Target: iron transporter FeoA, from Burkholderiales, numbered from its first residue: MNGAAAAAISLDQLPSHQWATVLDVSRPDEAEERELVLRLTEIGFVPGEVVRIVASGVPGREPLAVRLGHTTFALRRHEAALVRVLPGAAGHG
Starting antibody, VH then VL, each numbered sequentially from its own first residue: VH: EVKLLESGGGLVQPGGSLKLSCAASGFTFSEDLMNWVRQAPGKGLEWIGEIIPDSSIINYTPSLKDKFIISRDNAKNTLYLQMIKVRSEDTALYYCVRESMDYPGGMSWGQGTLVTVSA VL: QAVVTQESALTTSPGETVTLTCRSSTGAVANAGSANWVQEKPDHLFTGLIGGTSNRVPGVPARFSGSLIGDKAALTITGAQTEDEAIYFCALFYDTHYVFGGGTKLTVL

Predicted structure:
């Protein structure tokens, strides 16, 4: 690591087994995804939460097994794409 | 204390099958990632595969995916490895490995069970 | 097929600082996800030391630390003890699976 600050990415782009911190859930332009955004927020994808992709299915790397807190959720990649994260959750606690 | 106890190893003839078990205690088995790893005599470690808590994702080292079936029974806190049509190169110590899904992660290892494939 | 390379053997003395390295054939280790470090003692006693490249497993002595040094993962033992004589494996995660290095035999004299 050359010391550069981590950039925000969508959760579906986070490499497996890397920790990240949730920044927010993006508000979609499409009305049909608003219910999904609310559901993601309600289950705990809120700023400051530590998250990790612990496994992904093959082929296609879907679904993603996502650990949030002490609970594991199965997300499709388009669902994970709505969650913005900052890689590098290690050491804050 | 995390405890992992493998069993079911032994002598098996080439072409045979064998099912290994790993009894787990000291953690919430139903919430953690479980792995199998093996070590052939005089060789290094080879990761076999992983299984997530609800068994919906099971991944294998690509070259090994047709040789093994990983499963788990969360009600019995037990991890399984089914070995199919074993060959002499499958002789190894087989280890149950728990990977914590909580920060900061990390692996806990069992003592291993020996599988010997001999005609 | 990714290959993970470690020093085959290192010798140190009690009280010295020693660093073991772990290199990926595919490029910088940071790009391969995370590294785990595992200690093997006789008779096939495996103990996880480091997960997530730098996160010490609870209960592991503070003299063990994990880091990235250049394009490699590193395990540093600050103030080695005779009981640290062991074989040390690194495992690098490649998308869906781990690949282990060949292990480094550490001798403490």
């Amino acid at each position: 690591m050359n010391g550069a600050a981590a950039a925000a990415i969508s959760l579906d782009q986070l490499p497996s087994h890397q920790w990240a911190t949730v920044l927010d859930v993006s508000r979609p332009d499409e009305a049909e995804e608003r219910e999904l955004v609310l559901r993601l927020t309600e289950i705990g994808f809120v700023p400051g939460e530590v998250v990790r992709i612990v496994a992904s299915g093959v082929p296609g790397r879907e679904p993603l097994a996502v650990r949030l807190g002490h609970t594991t959720f199965a997300l499709r990649r388009h669902e994970a794409a709505l969650v913005r994260v900052l890689p590098g959750a290690a050491g804050h606690g | 204390e995390v405890k992992l106890l493998e069993s079911g190893g032994g002598l098996v003839q080439p072409g045979g099958s064998l099912k290994l078990s790993c009894a787990a205690s000291g953690f919430t088995f139903s919430e953690d990632l479980m792995n199998w790893v093996r070590q052939a005599p005089g060789k290094g470690l080879e990761w076999i595969g992983e299984i997530i808590p609800d068994s919906s994702i099971i991944n294998y080292t690509p070259s090994l995916k047709d040789k093994f079936i990983i499963s788990r029974d969360n009600a019995k806190n037990t991890l399984y490895l089914q070995m199919i049509k074993v060959r002499s190169e499958d002789t190894a110590l087989y280890y149950c490995v728990r990977e914590s899904m909580d920060y900061p992660g990390g692996m806990s290892w069992g003592q291993g069970t020996l599988v010997t494939v001999s005609a | 097929q990714a290959v993970v390379t470690q020093e085959s053997a290192l010798t140190t003395s009690p009280g010295e600082t020693v660093t073991l390295t772990c290199r990926s054939s595919t490029g910088a280790v940071a790009n391969a996800g995370s590294a785990n470090w595992v200690q093997e003692k006789p008779d096939h006693l495996f103990t996880g030391l480091i997960g997530g490249t730098s996160n010490r497993v609870p209960g592991v002595p503070a003299r063990f630390s994990g880091s990235l040094i250049g394009d490699k993962a590193a395990l540093t033992i600050t103030g080695a003890q005779t009981e640290d004589e062991a074989i040390y494996f690194c495992a690098l995660f490649y998308d869906t699976h781990y690949v282990f290095g060949g292990g480094t035999k550490l001798t403490v004299l």

All structures and binding effects given here are computed predictions; nothing has been measured.

## Step 1: VH I52 and VL G33

**Problem:** What is the expected binding outcome of I to L at position 52 of VH (CDR-H2) together with G to Q at position 33 of VL (CDR-L1)?

**Solution:** Probably much diminished binding, by prediction, so the starting design remains the reference. I52 lightly touches target A55 and A65, and G33 lightly touches target Q18. The variant has no reliable predicted pose. Such light contacts don't explain so large a predicted loss, and the two replacements can't be separated.

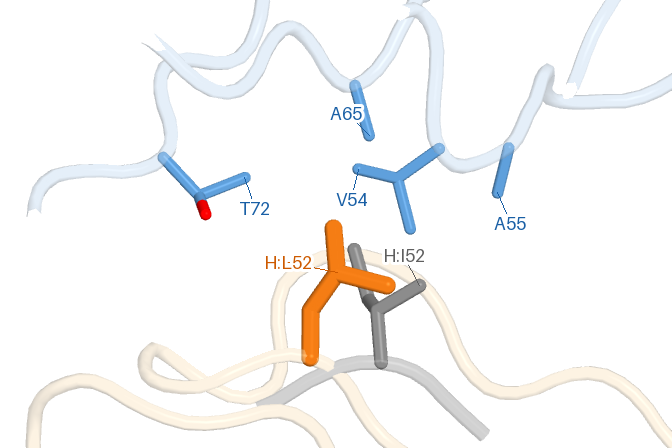
VH I52L near target V54, A55, A65 and T72, with the old side chain gray, the new one orange and the target's residues blue. Each close-up shows one of several predicted models, with close polar atoms joined by dashes; the text goes by what most predictions agree on, which may be fewer bonds.

## Step 2: VH E31 and VH Y103

**Problem:** Evaluate the effect of E to D at position 31 (CDR-H1) and Y to F at position 103 (CDR-H3), both in VH, on the affinity of the binder for the target.

**Solution:** Predicted affinity decreases, and the reference stands. Y103 packs against target W19, A89, A90 and G91, and its side chain hydrogen-bonds to the backbone of G91. F lacks the hydroxyl, so losing that bond may contribute. E31 bonds to target R67 through its own backbone, which D would still possess. The model does not place the variant with confidence.

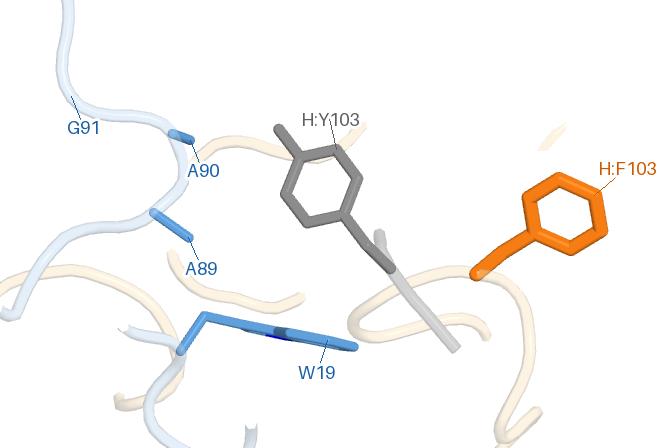
VH Y103F near target W19, A89, A90 and G91.

## Step 3: VH Y103, VL G33 and VL S34

**Problem:** Sort this trio into one of three bins, stronger binder, weaker binder or no change: Y to Q at position 103 of VH, G to A at position 33 of VL and S to R at position 34 of VL.

**Solution:** Weaker binder, by a large predicted margin; the reference is kept. Q is polar and lacks the aromatic ring that Y103 sets against target W19, a likely cost. S34, in CDR-L1, only grazes target H17, and G33 only grazes Q18. With no dependable pose for the variant, the blame can't be divided.

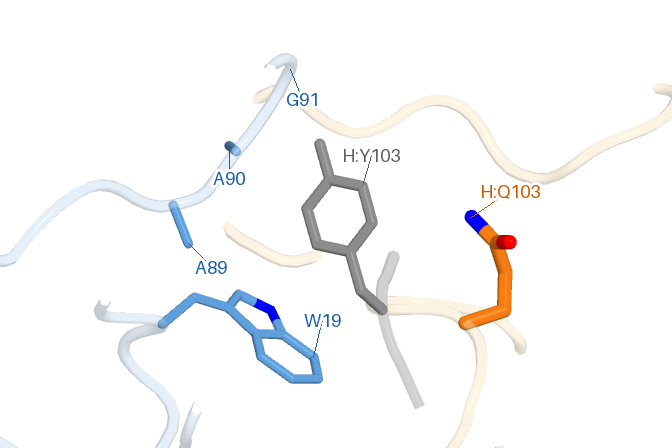
VH Y103Q, laid onto the earlier design's pose, near target W19, A89, A90 and G91.

## Step 4: VH E99 and VH Y103

**Problem:** Would one anticipate the variant with E to K at position 99 and Y to F at position 103, both in CDR-H3 of VH, to bind the target less well than the reference?

**Solution:** Yes, much weaker binding is predicted, and the reference does not change. E99 forms a salt bridge with target R52 and a hydrogen bond with target H17. K reverses the charge, so it would probably repel R52 where E attracts it. Y103F is present too, so E99K can't take all the blame. The new pose is too uncertain to read.

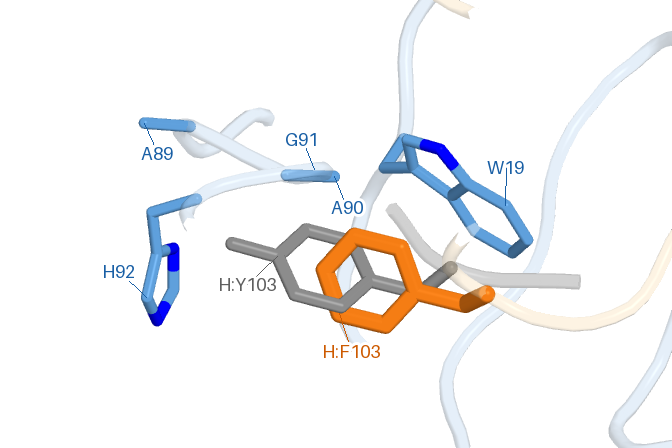
VH Y103F near target W19, A89, A90, G91 and H92.

## Step 5: VH D102, VH Y103 and VH P104

**Problem:** Which direction does the affinity for the target move with D to S at position 102, Y to W at position 103 and P to L at position 104, all in CDR-H3 of VH?

**Solution:** Sharply downward, according to the prediction, so the reference holds. D102 has a salt bridge with target R67 and a hydrogen bond to target H70. S carries no charge, so the salt bridge can't survive, a plausible part of the loss. Y103W keeps an aromatic ring, while P104 merely brushes W19. No trustworthy pose shows how the three replacements combine.

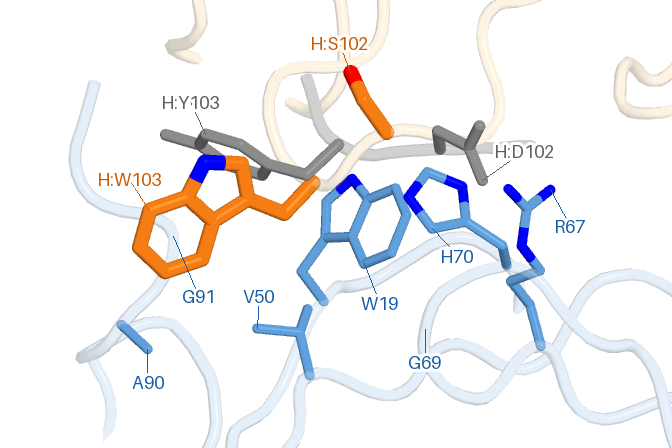
VH Y103W and D102S near target W19, V50, R67, G69, H70, A90 and G91.

## Step 6: VL G33 and VL S34

**Problem:** What is the expected binding outcome of G to L at position 33 and S to K at position 34, neighbours in CDR-L1 of VL?

**Solution:** Far weaker predicted binding, and the reference carries on. Both original residues make only slight contact, G33 with target Q18 and S34 with target H17. These replacements add bulk at one position and a positive charge at the other, and either might disturb the fit. The contacts alone don't settle it, since the variant's pose is unreliable.

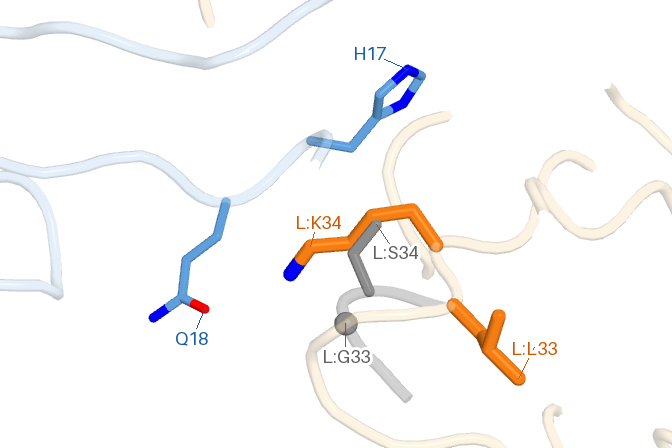
VL S34K and G33L near target H17 and Q18.

## Step 7: VH D32 and VL S34

**Problem:** Evaluate the effect of D to R at position 32 of VH (CDR-H1) and S to D at position 34 of VL on the affinity of the binder for the target.

**Solution:** Predicted affinity increases, and this variant becomes the reference. D34 now hydrogen-bonds to target H17, which S34 only grazed; a polar, acidic side chain suits that histidine, which may help. R32 lies close to target R67, a like charge, so it looks the less likely source of the gain, though the pair was not separated. The pose also shifts: E31 of VH now contacts target T71 and T72, while E99 of VH loses its salt bridge with R52.

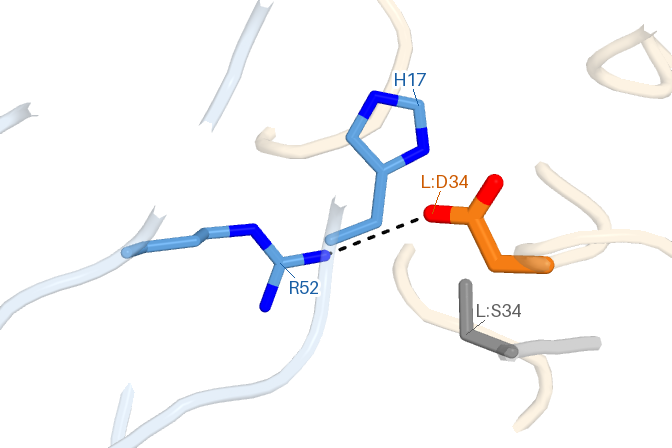
VL S34D near target H17 and R52.

## Step 8: VH E31, VL D34 and VL Y98

**Problem:** Sort this set into stronger binder, weaker binder or no change: E to R at position 31 of VH, D to L at position 34 of VL and Y to R at position 98 of VL (CDR-L3).

**Solution:** Weaker binder, with a large predicted drop; the reference remains. D34 and Y98 both hydrogen-bond to target H17, and Y98 also packs on it. L can't form a side-chain hydrogen bond, so D34L probably costs something. E31 packs on T71 and pairs backbone to backbone with T72. The model offers no firm pose for the variant, and the shares stay unknown.

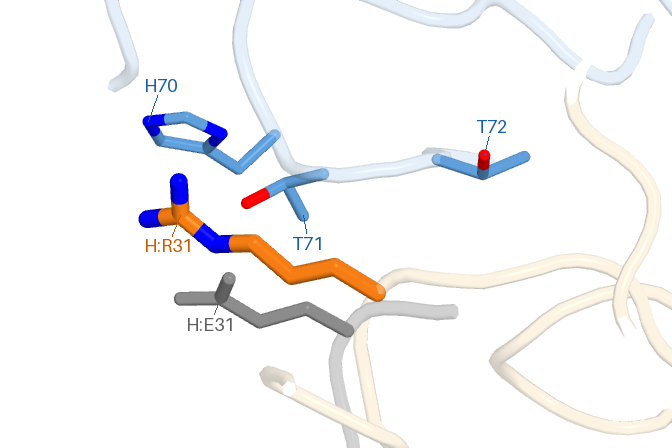
VH E31R, laid onto the earlier design's pose, near target H70, T71 and T72.

## Step 9: VH D54 and VH Y103

**Problem:** Would one anticipate the variant with D to P at position 54 (CDR-H2) and Y to P at position 103, both in VH, to bind the target less well than the reference?

**Solution:** Yes, weaker binding is predicted, and the reference is retained. Y103 packs on target W19 and R67 in this reference; P103 reaches nothing steadily. Losing the aromatic ring is a likely reason. D54 has only a faint contact with target A74, and P54 has none. The antibody also settles into a different predicted pose.

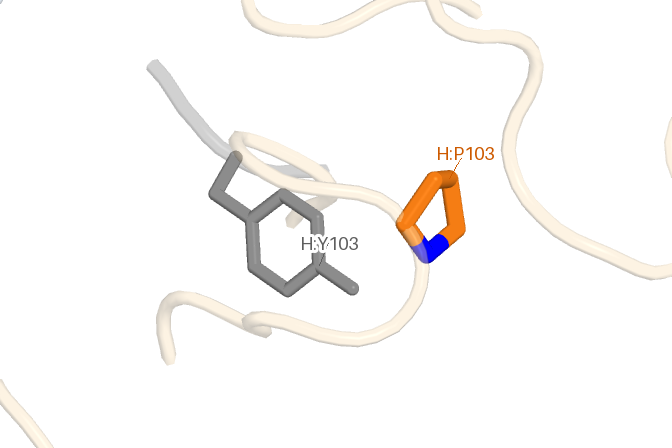
VH Y103P, with the old binder laid onto the new pose; no target residue is close enough to be drawn.

## Step 10: VH D102, VH Y103 and VL G33

**Problem:** Which direction does the affinity for the target move with D to Y at position 102 of VH, Y to G at position 103 of VH and G to S at position 33 of VL?

**Solution:** Downward, by prediction, leaving the reference in place. D102 now packs on target H17 and has a salt bridge with target R52; the uncharged Y102 only skims R67. G103 has no side chain to replace Y103's packing on W19 and R67. Either loss could matter. Position 33 lacks steady contact before and after.

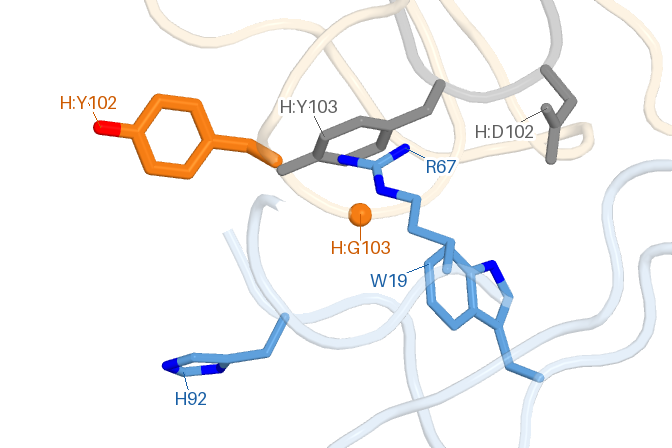
VH D102Y and Y103G, with the old binder laid onto the new pose, near target W19, R67 and H92.

## Step 11: VH P53 and VL D34

**Problem:** What is the expected binding outcome of P to Q at position 53 of VH (CDR-H2) and D to S at position 34 of VL?

**Solution:** Probably severely diminished binding, by prediction; the reference is not replaced. P53 packs on target T72, and D34 hydrogen-bonds to target H17. S34 restores the starting residue, which only grazed H17, so giving up the acid may hurt. P53Q could be just as responsible, and the variant's predicted placement is too doubtful to help.

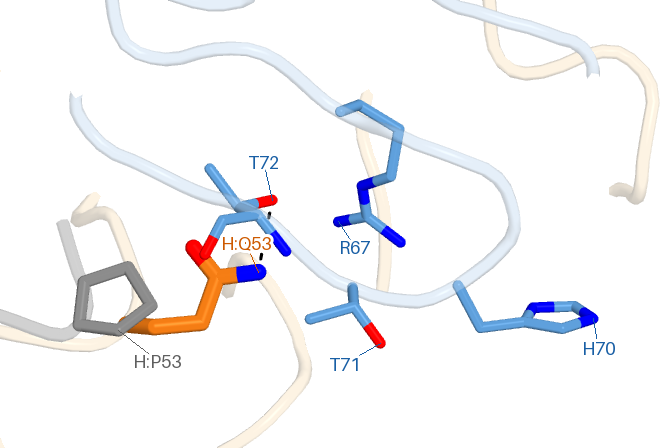
VH P53Q near target R67, H70, T71 and T72.

## Step 12: VH P53, VH Y103 and VL S54

**Problem:** Evaluate the effect of P to N at position 53 of VH, Y to N at position 103 of VH and S to A at position 54 of VL (CDR-L2) on the affinity of the binder for the target.

**Solution:** Predicted affinity decreases, and the reference persists. N53 still packs on target T72 and even adds a hydrogen bond to its backbone, so the local picture there looks sound. N103, however, loses the packing on W19 and only skims R67, which fits the loss of an aromatic ring. E31 and I52 of VH also lose contacts with T72. Position 54 of VL touches nothing steadily either way.

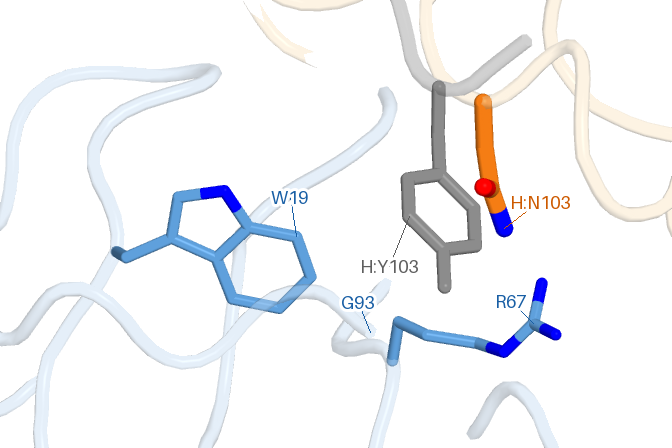
VH Y103N near target W19, R67 and G93.

## Step 13: VH R32 and VL A32

**Problem:** Sort this pair into stronger binder, weaker binder or no change: R to D at position 32 of VH and A to L at position 32 of VL (CDR-L1).

**Solution:** Stronger binder, with a large predicted gain, so this variant takes over as the reference. D32 restores the starting residue and removes the like charge beside target R67, a probable benefit. L32 has no steady contact, so any role it plays is unexplained. The pose shifts as well: in VH, L33 now packs on target V54, M101 packs on R67, and E31 regains its backbone hydrogen bond to R67.

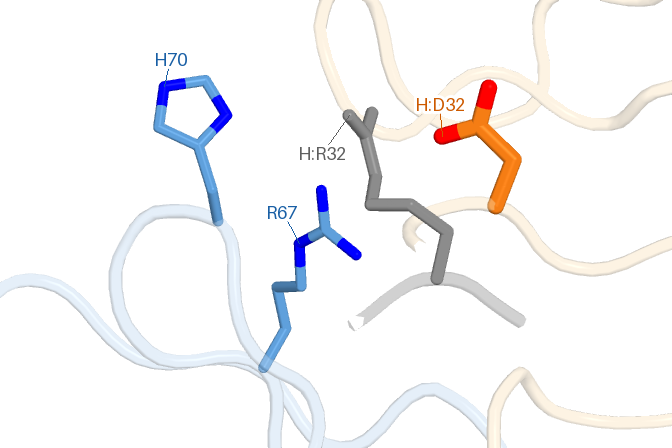
VH R32D near target R67 and H70.

## Step 14: VH E50, VH Y103 and VL T96

**Problem:** Would one anticipate the variant with E to H at position 50 of VH (CDR-H2), Y to P at position 103 of VH and T to S at position 96 of VL (CDR-L3) to bind the target less well than the reference?

**Solution:** No; better binding is predicted, and the variant becomes the reference. Y103 has no steady contact in the shifted pose, so P103 gives up no packing. H50 only grazes target A55, and S96 touches V58 more lightly than T96 did. The replaced residues therefore don't explain the gain. Elsewhere, E31 of VH gains a hydrogen bond to target H70, and F93 of VL packs on S16.

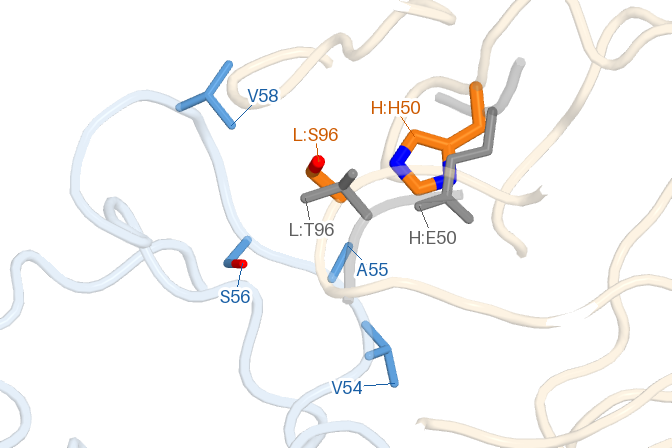
VL T96S and VH E50H near target V54, A55, S56 and V58.

## Step 15: VL G33 and VL Y98

**Problem:** Which direction does the affinity for the target move with G to L at position 33 and Y to H at position 98, both in VL?

**Solution:** Downward, the model predicts, and the reference survives. L33 does gain packing on target H17, but H98 loses Y98's light touch on that residue. Contacts vanish elsewhere too: E31 of VH with H70, the D34 backbone of VL with H17, and F93 of VL with S16. The bulkier L33 may disturb its surroundings, though Y98H could share the cause.

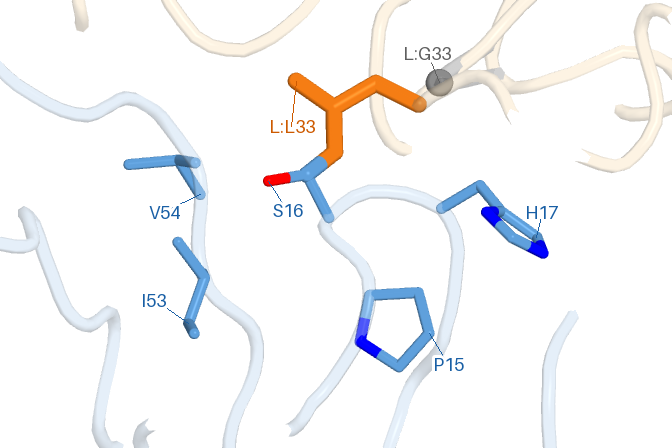
VL G33L near target P15, S16, H17, I53 and V54.

## Step 16: VL D95 and VL Y98

**Problem:** What is the expected binding outcome of D to K at position 95 and Y to D at position 98, both in CDR-L3 of VL?

**Solution:** Probably greatly diminished binding, by prediction, so the reference endures. D95 has a salt bridge with target R61 and hydrogen bonds to S16 and S56. K would set a positive charge against R61, a likely source of trouble. Y98 only grazes H17 here. The variant's pose can't be relied on, and Y98D is not tested alone.

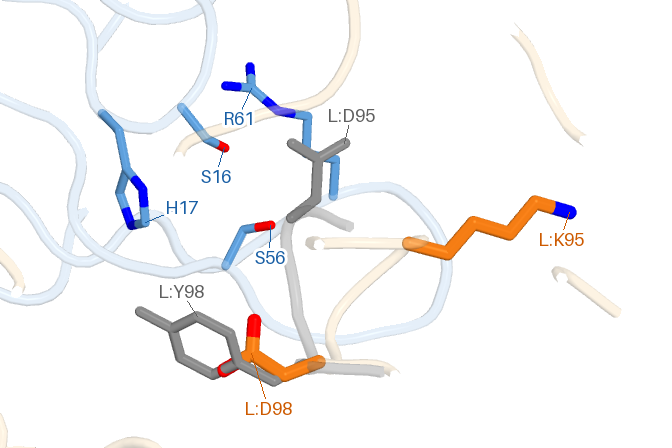
VL D95K and Y98D, laid onto the earlier design's pose, near target S16, H17, S56 and R61.

## Step 17: VH I52, VH N59 and VH D102

**Problem:** Evaluate the effect of I to L at position 52, N to D at position 59 (CDR-H2) and D to T at position 102, all in VH, on the affinity of the binder for the target.

**Solution:** Predicted affinity decreases greatly, and the reference is unchanged. N59's side chain hydrogen-bonds to the backbone of target S56; D59 only grazes A55, and that lost bond may matter. L52 trades packing on A65 for packing on V54 and A55. E99 of VH even regains its salt bridge with R52, so the loss is not a simple matter of fewer contacts.

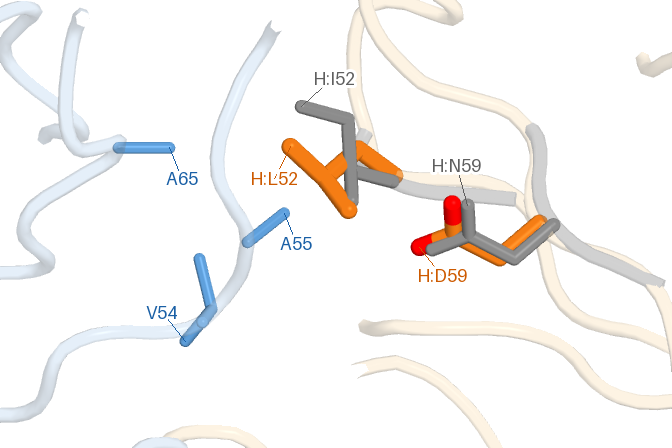
VH I52L and N59D, with the old binder laid onto the new pose, near target V54, A55 and A65.

## What this target wants from a binder

The best design overall is the one from step 14, predicted to bind far better than the start: VH: EVKLLESGGGLVQPGGSLKLSCAASGFTFSEDLMNWVRQAPGKGLEWIGHIIPDSSIINYTPSLKDKFIISRDNAKNTLYLQMIKVRSEDTALYYCVRESMDPPGGMSWGQGTLVTVSA VL: QAVVTQESALTTSPGETVTLTCRSSTGAVANLGDANWVQEKPDHLFTGLIGGTSNRVPGVPARFSGSLIGDKAALTITGAQTEDEAIYFCALFYDSHYVFGGGTKLTVL

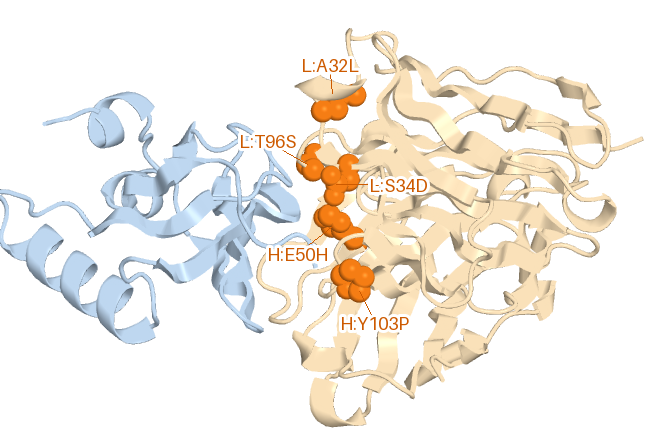
The whole final complex, target pale blue and binder pale orange, with the side chains that differ from the start as orange spheres.

The predictions favor acidic residues facing this target's basic patch. In the final model, D34 of VL pairs with target R52 and also contacts H17, D95 of VL pairs with R61, and E31 of VH bonds to H70, and to R67 through its backbone. Positive replacements at VH 31 and 99 and at VL 34, 95 and 98 all sit in losing variants, always with companions. R32 of VH appears in one gain, but reversing it accompanies a larger one.

Between the charges, the predictions favor hydrophobic side chains: L33, I52, I57 and M101 of VH, and F93 of VL, against target V54, A55, P63, A65 and A74. I52L fails twice and both replacements of P53 fail, each time in company, so keeping I52 and P53 is the cautious choice. N59 of VH, a polar residue bonded to the S56 backbone, also looks worth keeping.

Position 33 of VL is best left as G: A, S, Q and L all appear only in losing sets. Position 103 of VH depends on the pose. Replacing Y there accompanies predicted losses while it packs on W19, yet P is accepted once that contact has gone. The broader lesson is to check what a residue touches in the current model before replacing it.